Student: The binder covers a surface made mostly of loops, where lysines and acidic residues mix with prolines and a phenylalanine. The target is a DUF192 domain-containing protein from Spirochaetaceae.

Its sequence is: MPRILIFLLFLISSCSASDNNFSTIQIGDLTFRVEIAETAESRRQGLMNRKSLPSDEGMLFIFEQEQKMSFWMKNTSIPLSIAYISKAGIIREIYKMKPFSEKTVSSRTSVLYALEVNDGFFERHGIKEGDKVQFSP

The starting minibinder, 92 residues long, is: MGKYKSAKDIMKAFFEYMKKNPELFELTEEDIELIEEALYEFLAGVTNWDDEEIDEDDYKIAYYVIKFLMEEQGIPLPVDFEEFKKIAKKLQ

Predicted complex (target, then binder):
């Protein structure tokens, strides 16, 4: 009886192998890694309480349907920029977000994705509104 | 003193006040040096925050950024937001 319970505990521990929640995206010639936020909880958490974001990484927020989005920087110390991206992968809008600000930064159009990166990332790489994102390069 | 144009101006003004009055904030000369390095490194890393008008969110941004940068150095900020805001408004 106790030996069977030990095997069940080992099977439960295998859940940690699914923590790989990263993907690679491409914009023009730039390919970089993003952390995926696609559940209600991961989207709500975002980059809150993080002390840094690697200079060539980002967070990609994925929603189930196109909608207008609102983001804020409550409990977020990292200076960020956000790109709102259509279902077709077109960057519609880019905004800067100030650390700890409680003002929402909202999209003017319906979009399917939001991409958060370090402040200055889009400028450094020449990324602008109208550019296309490839989500599975 | 000029009118604040952004939370960055509030941060700079408040830091200069702390630098001139370290005893009010329980700061050593070493603490001031660490805070100054952290603040200006942070400010160099942010772009285009200028606004024409300051509101309470800008005071909150300035407060929480300064508090965060000091705490990363192991240095507490011994004022709360309301005291911070009161002081910062007088420095304007």
């Amino acid at each position: 009886m106790p030996r069977i319970l030990i095997f069940l505990l080992f099977l439960i521990s295998s859940c940690s192998a699914s923590d790989n929640n990263f993907s690679t995206i491409q914009i023009g010639d730039l390919t970089f890694r993003v952390e995926i936020a696609e559940t209600a909880e991961s989207r709500r958490q975002g980059l809150m309480n993080r002390k840094s974001l690697p200079s060539d990484e980002g967070m990609l927020f994925i929603f189930e349907q196109e909608q207008k989005m609102s983001f804020w920087m409550k409990n977020t110390s990292i200076p960020l920029s956000i790109a709102y991206i259509s279902k077709a992968g077109i960057i519609r809008e880019i905004y800067k977000m100030k650390p700890f600000s409680e003002k929402t930064v909202s999209s003017r159009t319906s979009v399917l994705y939001a991409l958060e990166v370090n402040d200055g990332f889009f400028e450094r790489h020449g990324i602008k509104e109208g550019d296309k994102v490839q989500f599975s390069p | 003193m000029g009118k604040y144009k952004s939370a960055k101006d509030i941060m700079k003004a408040f830091f200069e006040y702390m630098k001139k009055n370290p005893e009010l904030f329980e700061l050593t000369e070493e603490d001031i040096e660490l805070i100054e390095e952290a603040l200006y490194e942070f400010l160099a890393g942010v772009t285009n925050w200028d606004d024409e008008e300051i509101d309470e969110d800008d005071y909150k941004i300035a407060y929480y950024v300064i508090k965060f940068l000091m705490e990363e150095q192991g240095i507490p900020l011994p004022v709360d937001f309301e005291e911070f805001k009161k002081i910062a408004k007088k420095l304007q």

Tutor: Every structure and outcome we discuss is a computed prediction, not a measurement.

Student: The binder's loop residue Asp55 forms a salt bridge with target Lys103, and Val65 in helix 3 rests on target Phe100. What do serine in place of Asp55 and phenylalanine in place of Val65 do to the interaction?

Tutor: They are predicted to loosen it greatly, and the mutant has no reliable placement. Lost charge pairing or crowding by the ring could be responsible.

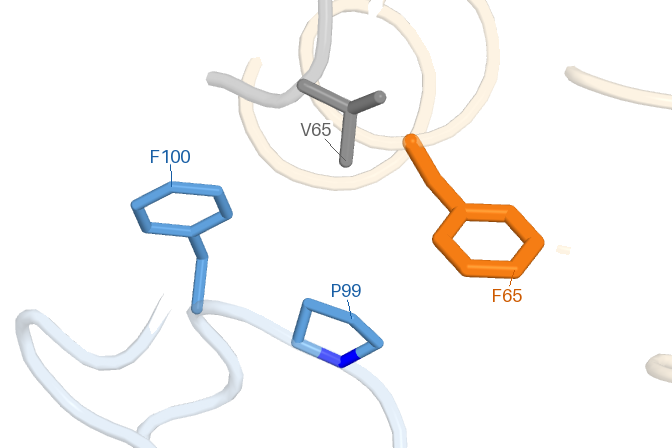
Phenylalanine in place of Val65 near target Pro99 and Phe100, with the old side chain gray, the new one orange and target residues blue. Here and below, any dashes link polar atoms that lie close in one sampled model; the text counts only contacts that most of the models share.

Student: Asp57, in helix 3, hydrogen-bonds to target Ser101 and the Glu102 backbone, and touches Lys103. Would threonine in place of Asp57 tighten or loosen the grip?

Tutor: Loosen it, the prediction says. The binding position becomes uncertain, perhaps because threonine cannot reproduce the carboxylate's hydrogen bonds.

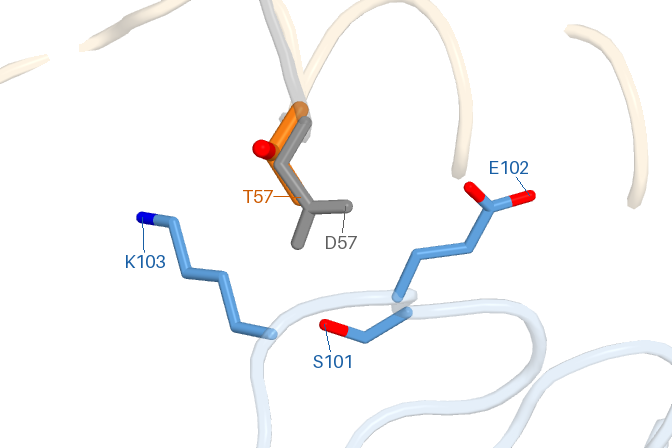
Threonine in place of Asp57, with target Ser101, Glu102 and Lys103.

Student: Glu72, in helix 3, pairs with target Lys51. Is alanine in place of Glu72 bad news for binding?

Tutor: Neither good nor bad, as modelled. Alanine makes no lasting contact, so that salt bridge seems dispensable.

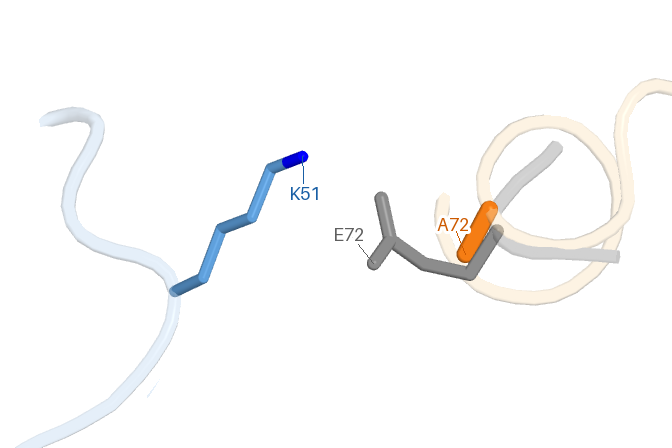
Alanine in place of Glu72, with target Lys51.

Student: Ile61, also in helix 3, lies against target Lys98 and Ser101. Say what threonine in place of Ile61 does.

Tutor: Nothing notable; the predicted interaction holds. Threonine hydrogen-bonds to the backbone of target Pro99. Binder Trp49, Asp58 and Val65 gain contacts with target Asp119, Lys98 and Pro99 respectively, yet these bring no clear benefit.

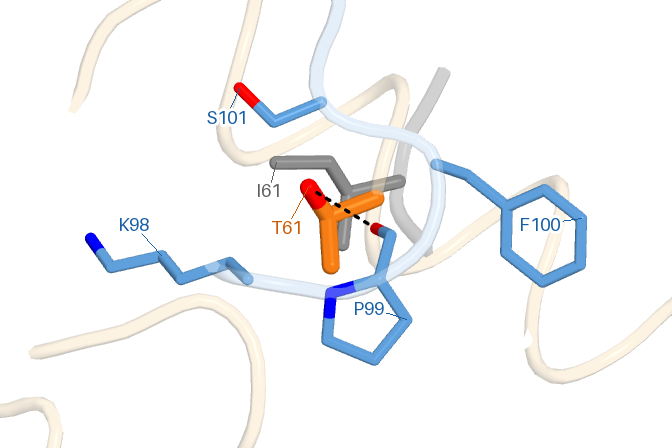
Threonine in place of Ile61, with target Lys98, Pro99 and Ser101.

Student: Back to the partners of target Lys103 and Lys51: would tyrosine in place of Asp55, with aspartate in place of Glu72, tighten or loosen the grip?

Tutor: The computed grip loosens. Asp72 keeps its salt bridge, while Tyr55 finds no steady partner. Losing the charge at 55 is the likelier cause, though that mutation is not tried alone.

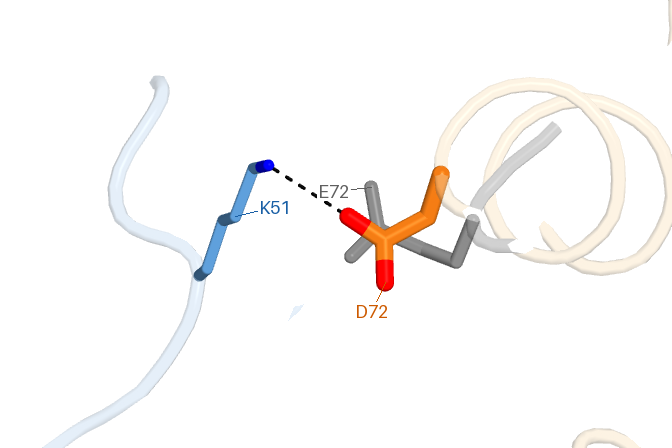
Aspartate in place of Glu72, with target Lys51.

Student: Phe68, in helix 3, leans on target Ser77 and Phe100, while Asp57 bonds to target Ser101. Is leucine in place of Asp57, with valine in place of Phe68, bad news?

Tutor: Yes, very bad for predicted binding. No dependable arrangement emerges. Leucine's side chain cannot hydrogen-bond and valine covers less surface, so both may contribute.

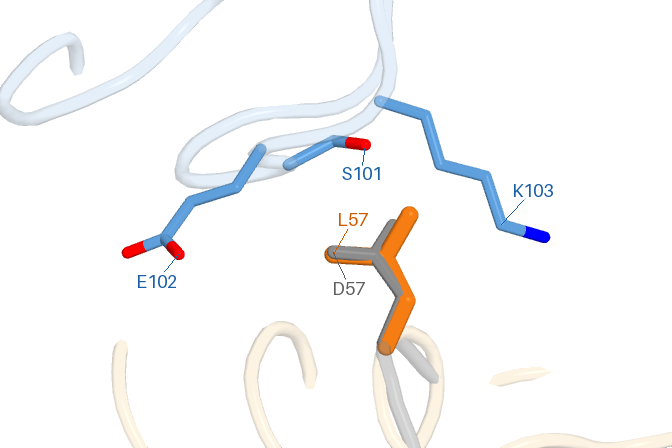
Leucine in place of Asp57, overlaid on the earlier design's pose, with target Ser101, Glu102 and Lys103.

Student: At that same Ser77 and Phe100 patch of the target, what does tyrosine in place of Phe68 do?

Tutor: The modelled interaction holds. Tyrosine keeps both contacts, suggesting either ring serves, although binder Asp51 loses its salt bridge to target Lys98.

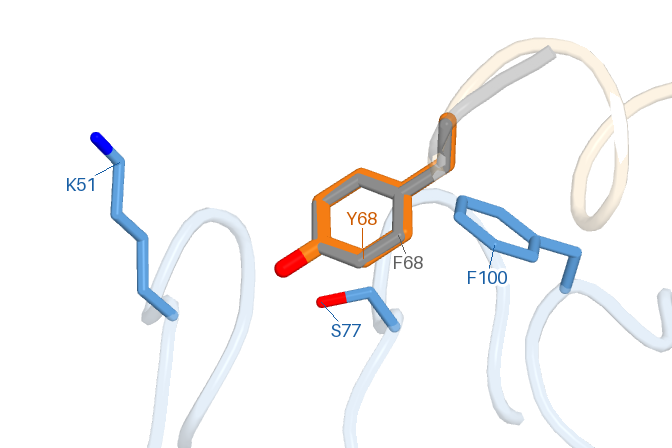
Tyrosine in place of Phe68, with target Lys51, Ser77 and Phe100.

Student: Would leucine in place of Asp51, that loop partner of target Lys98, tighten or loosen the grip?

Tutor: Neither is expected. Leucine has no stable contact, so this salt bridge also looks optional.

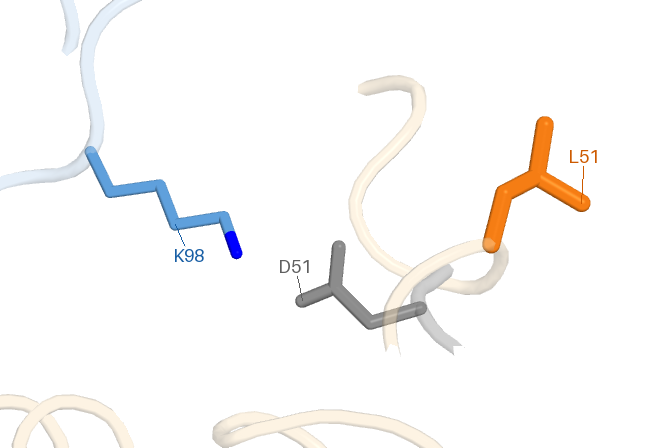
Leucine in place of Asp51, with target Lys98.

Student: Is histidine in place of Asp57, which bonds to target Ser101 and Glu102, bad news?

Tutor: Yes, predicted binding weakens. Histidine touches target Glu102 and Lys103 without the hydrogen bonds, probably the important loss. Binder Asp58 gains a salt bridge to target Lys98, while binder Lys60 loses one to Glu102.

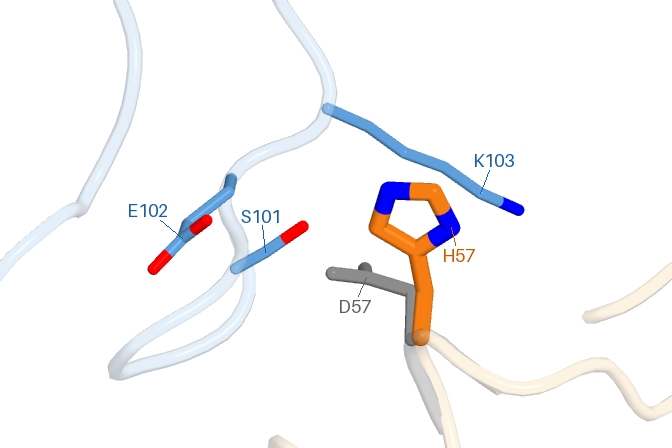
Histidine in place of Asp57, with target Ser101, Glu102 and Lys103.

Student: Phe42, in helix 2, touches target Pro79 and Pro99, and the binder's loop residue Val46 also meets Pro79. What does leucine in place of both Phe42 and Val46 do?

Tutor: Little, by the prediction, so the starting sequence remains the working design. Leu46 still meets Pro79, but Leu42 has no steady contact, and binder Thr47 loses its hydrogen bonds to target Asp119. The contacts don't explain this tolerance.

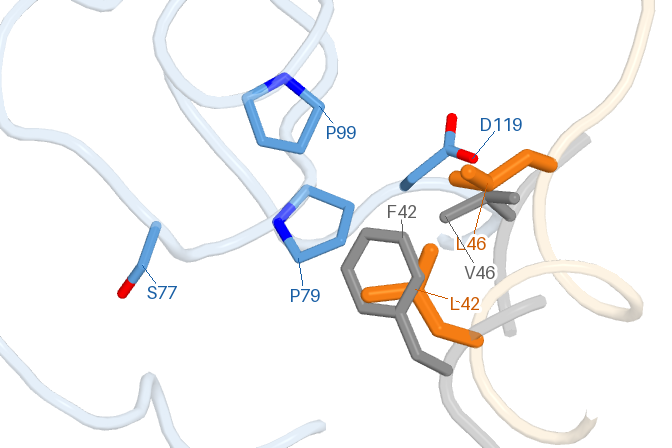
Leucine in place of both Phe42 and Val46, with target Pro79, Pro99 and Asp119.

Student: In helix 3, Ile61 meets target Lys98 and Ser101, and Tyr64 meets target Phe100. Would valine in place of Ile61, with leucine in place of Tyr64, tighten or loosen the grip?

Tutor: Tighten it, as computed, and this becomes the working design. Both smaller residues keep those partners and may fit more comfortably. Binder Asp58 takes over target Lys98 from Asp51, and binder Lys60 loses its bridge to target Glu102.

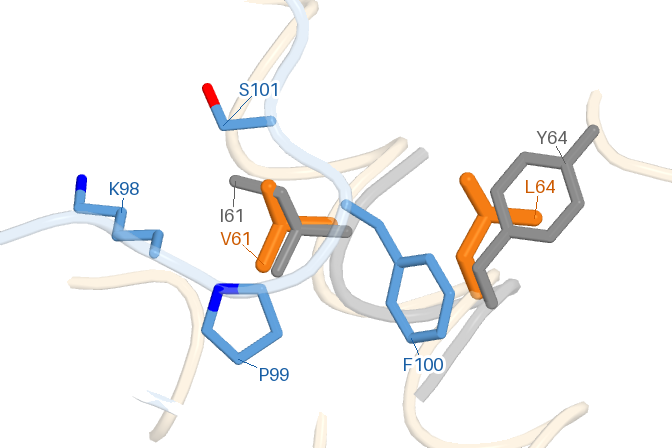
Valine in place of Ile61 and leucine in place of Tyr64, with target Lys98, Phe100 and Ser101.

Student: The binder's loop residue Asn48 now only grazes target Lys96. Is serine in place of Asn48 bad news?

Tutor: Yes, for modelled binding. Serine grazes Lys96 too, so the contacts offer no explanation.

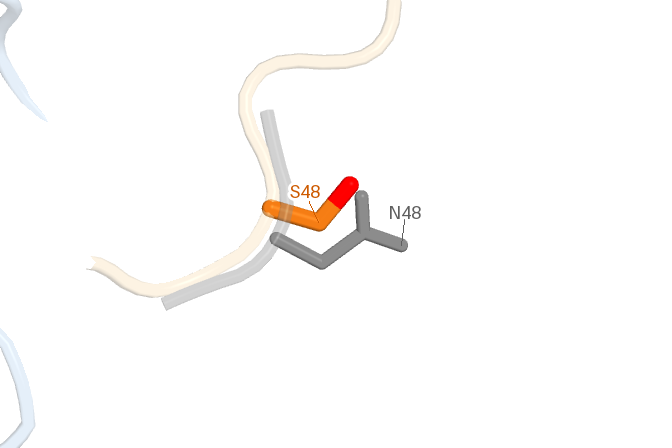
Serine in place of Asn48, with no target residue near enough to show.

Student: Val61 sits against target Lys98 and Ser101. Say what isoleucine in place of Val61 does, with Leu64 kept.

Tutor: It loosens the predicted interaction. Isoleucine touches the same residues, while binder Asn48 settles against target Lys96 and binder Thr47 loses its packing against target Asp119. Valine itself therefore seems to help alongside Leu64, perhaps because extra bulk shifts the binder.

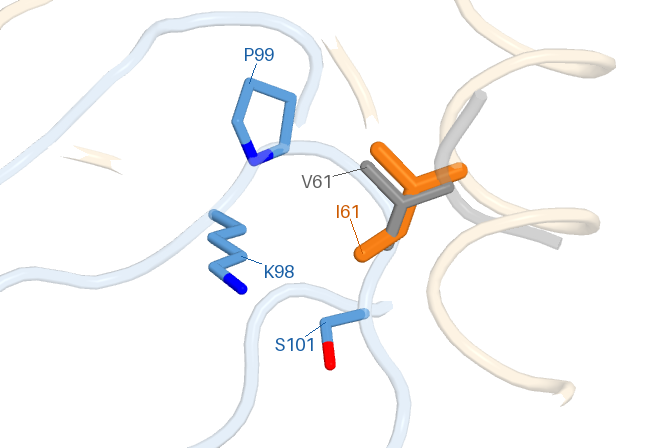
Isoleucine in place of Val61, with target Lys98, Pro99 and Ser101.

Student: Would threonine in place of Val46, the loop residue on target Pro79, tighten or loosen the grip?

Tutor: The predicted grip tightens, and the mutation joins the working design. Threonine stays on Pro79. Binder Asn48 gains a backbone hydrogen bond to target Lys96, and binder Trp49 now touches Pro79 and hydrogen-bonds to target Asp119. A polar side chain of valine's shape may seat the loop better.

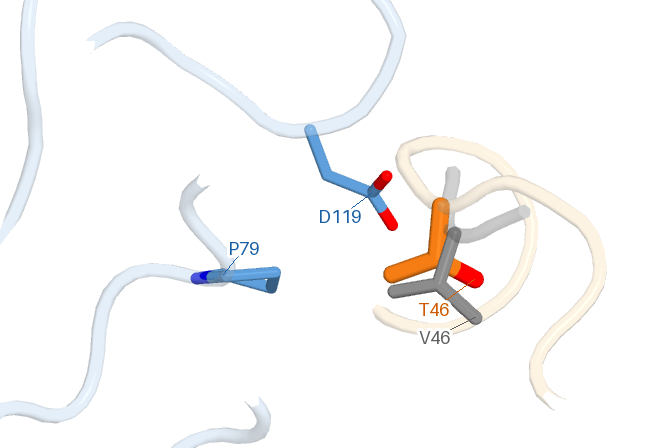
Threonine in place of Val46, with target Pro79 and Asp119.

Student: Phe42 still lies against target Pro79 and Pro99. Is tyrosine in place of Phe42 bad news?

Tutor: No, it's good news for computed binding, and the working design adopts it. Tyrosine keeps Pro79, leaves Pro99 and hydrogen-bonds to the backbone of target Ser77, so its hydroxyl probably supplies an extra anchor. Binder Val61 picks up Pro99, while Trp49 comes off target Lys98.

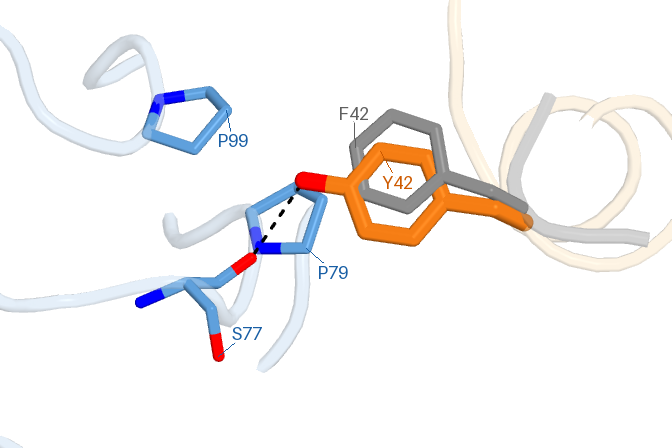
Tyrosine in place of Phe42, with target Ser77, Pro79 and Pro99.

Student: Asp55 pairs with target Lys103, while Asp57 touches that lysine and bonds to target Ser101. What does glutamate in place of both Asp55 and Asp57 do?

Tutor: It loosens the modelled interaction. Those contacts persist and Glu57 adds a bond to the target's Glu102 backbone, but binder Val61 leaves Ser101. The longer side chains may displace the helix or be harder to hold still; neither can be singled out.

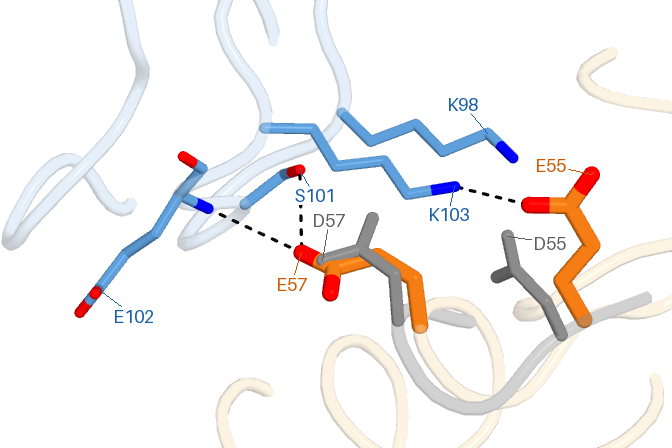
Glutamate in place of both Asp55 and Asp57, with target Ser101, Glu102 and Lys103.

Student: Which design is best overall?

Tutor: The one carrying Tyr42, Thr46, Val61 and Leu64. It is predicted to bind far better than the start, and its interface is modelled with confidence.

Its sequence is: MGKYKSAKDIMKAFFEYMKKNPELFELTEEDIELIEEALYEYLAGTTNWDDEEIDEDDYKVAYLVIKFLMEEQGIPLPVDFEEFKKIAKKLQ

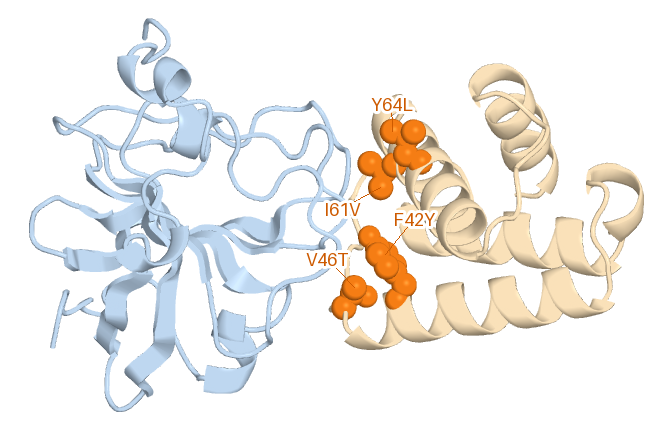
The whole final complex, with the target pale blue, the binder pale orange and side chains that differ from the start as orange spheres.

Student: What does this target want from a binder?

Tutor: Around target Pro79, the predictions favor tyrosine at binder position 42 and threonine at 46, with the binder's Thr47, Asn48 and Trp49 bonding to target Lys96 and Asp119. Along target Lys98 to Ser101, they favor compact hydrophobic residues on helix 3, namely Val61, Leu64 and Val65, with either phenylalanine or tyrosine at 68. Near target Ser101 and Lys103, they favor aspartate at 57 and, less certainly, at 55. The salt bridges from binder positions 51 and 72 each appear optional.

They argue against replacing Asp57, putting serine at 48 or restoring isoleucine at 61. A bulky residue at 65 and a small one at 68 are also suspect, though each appears only alongside another mutation.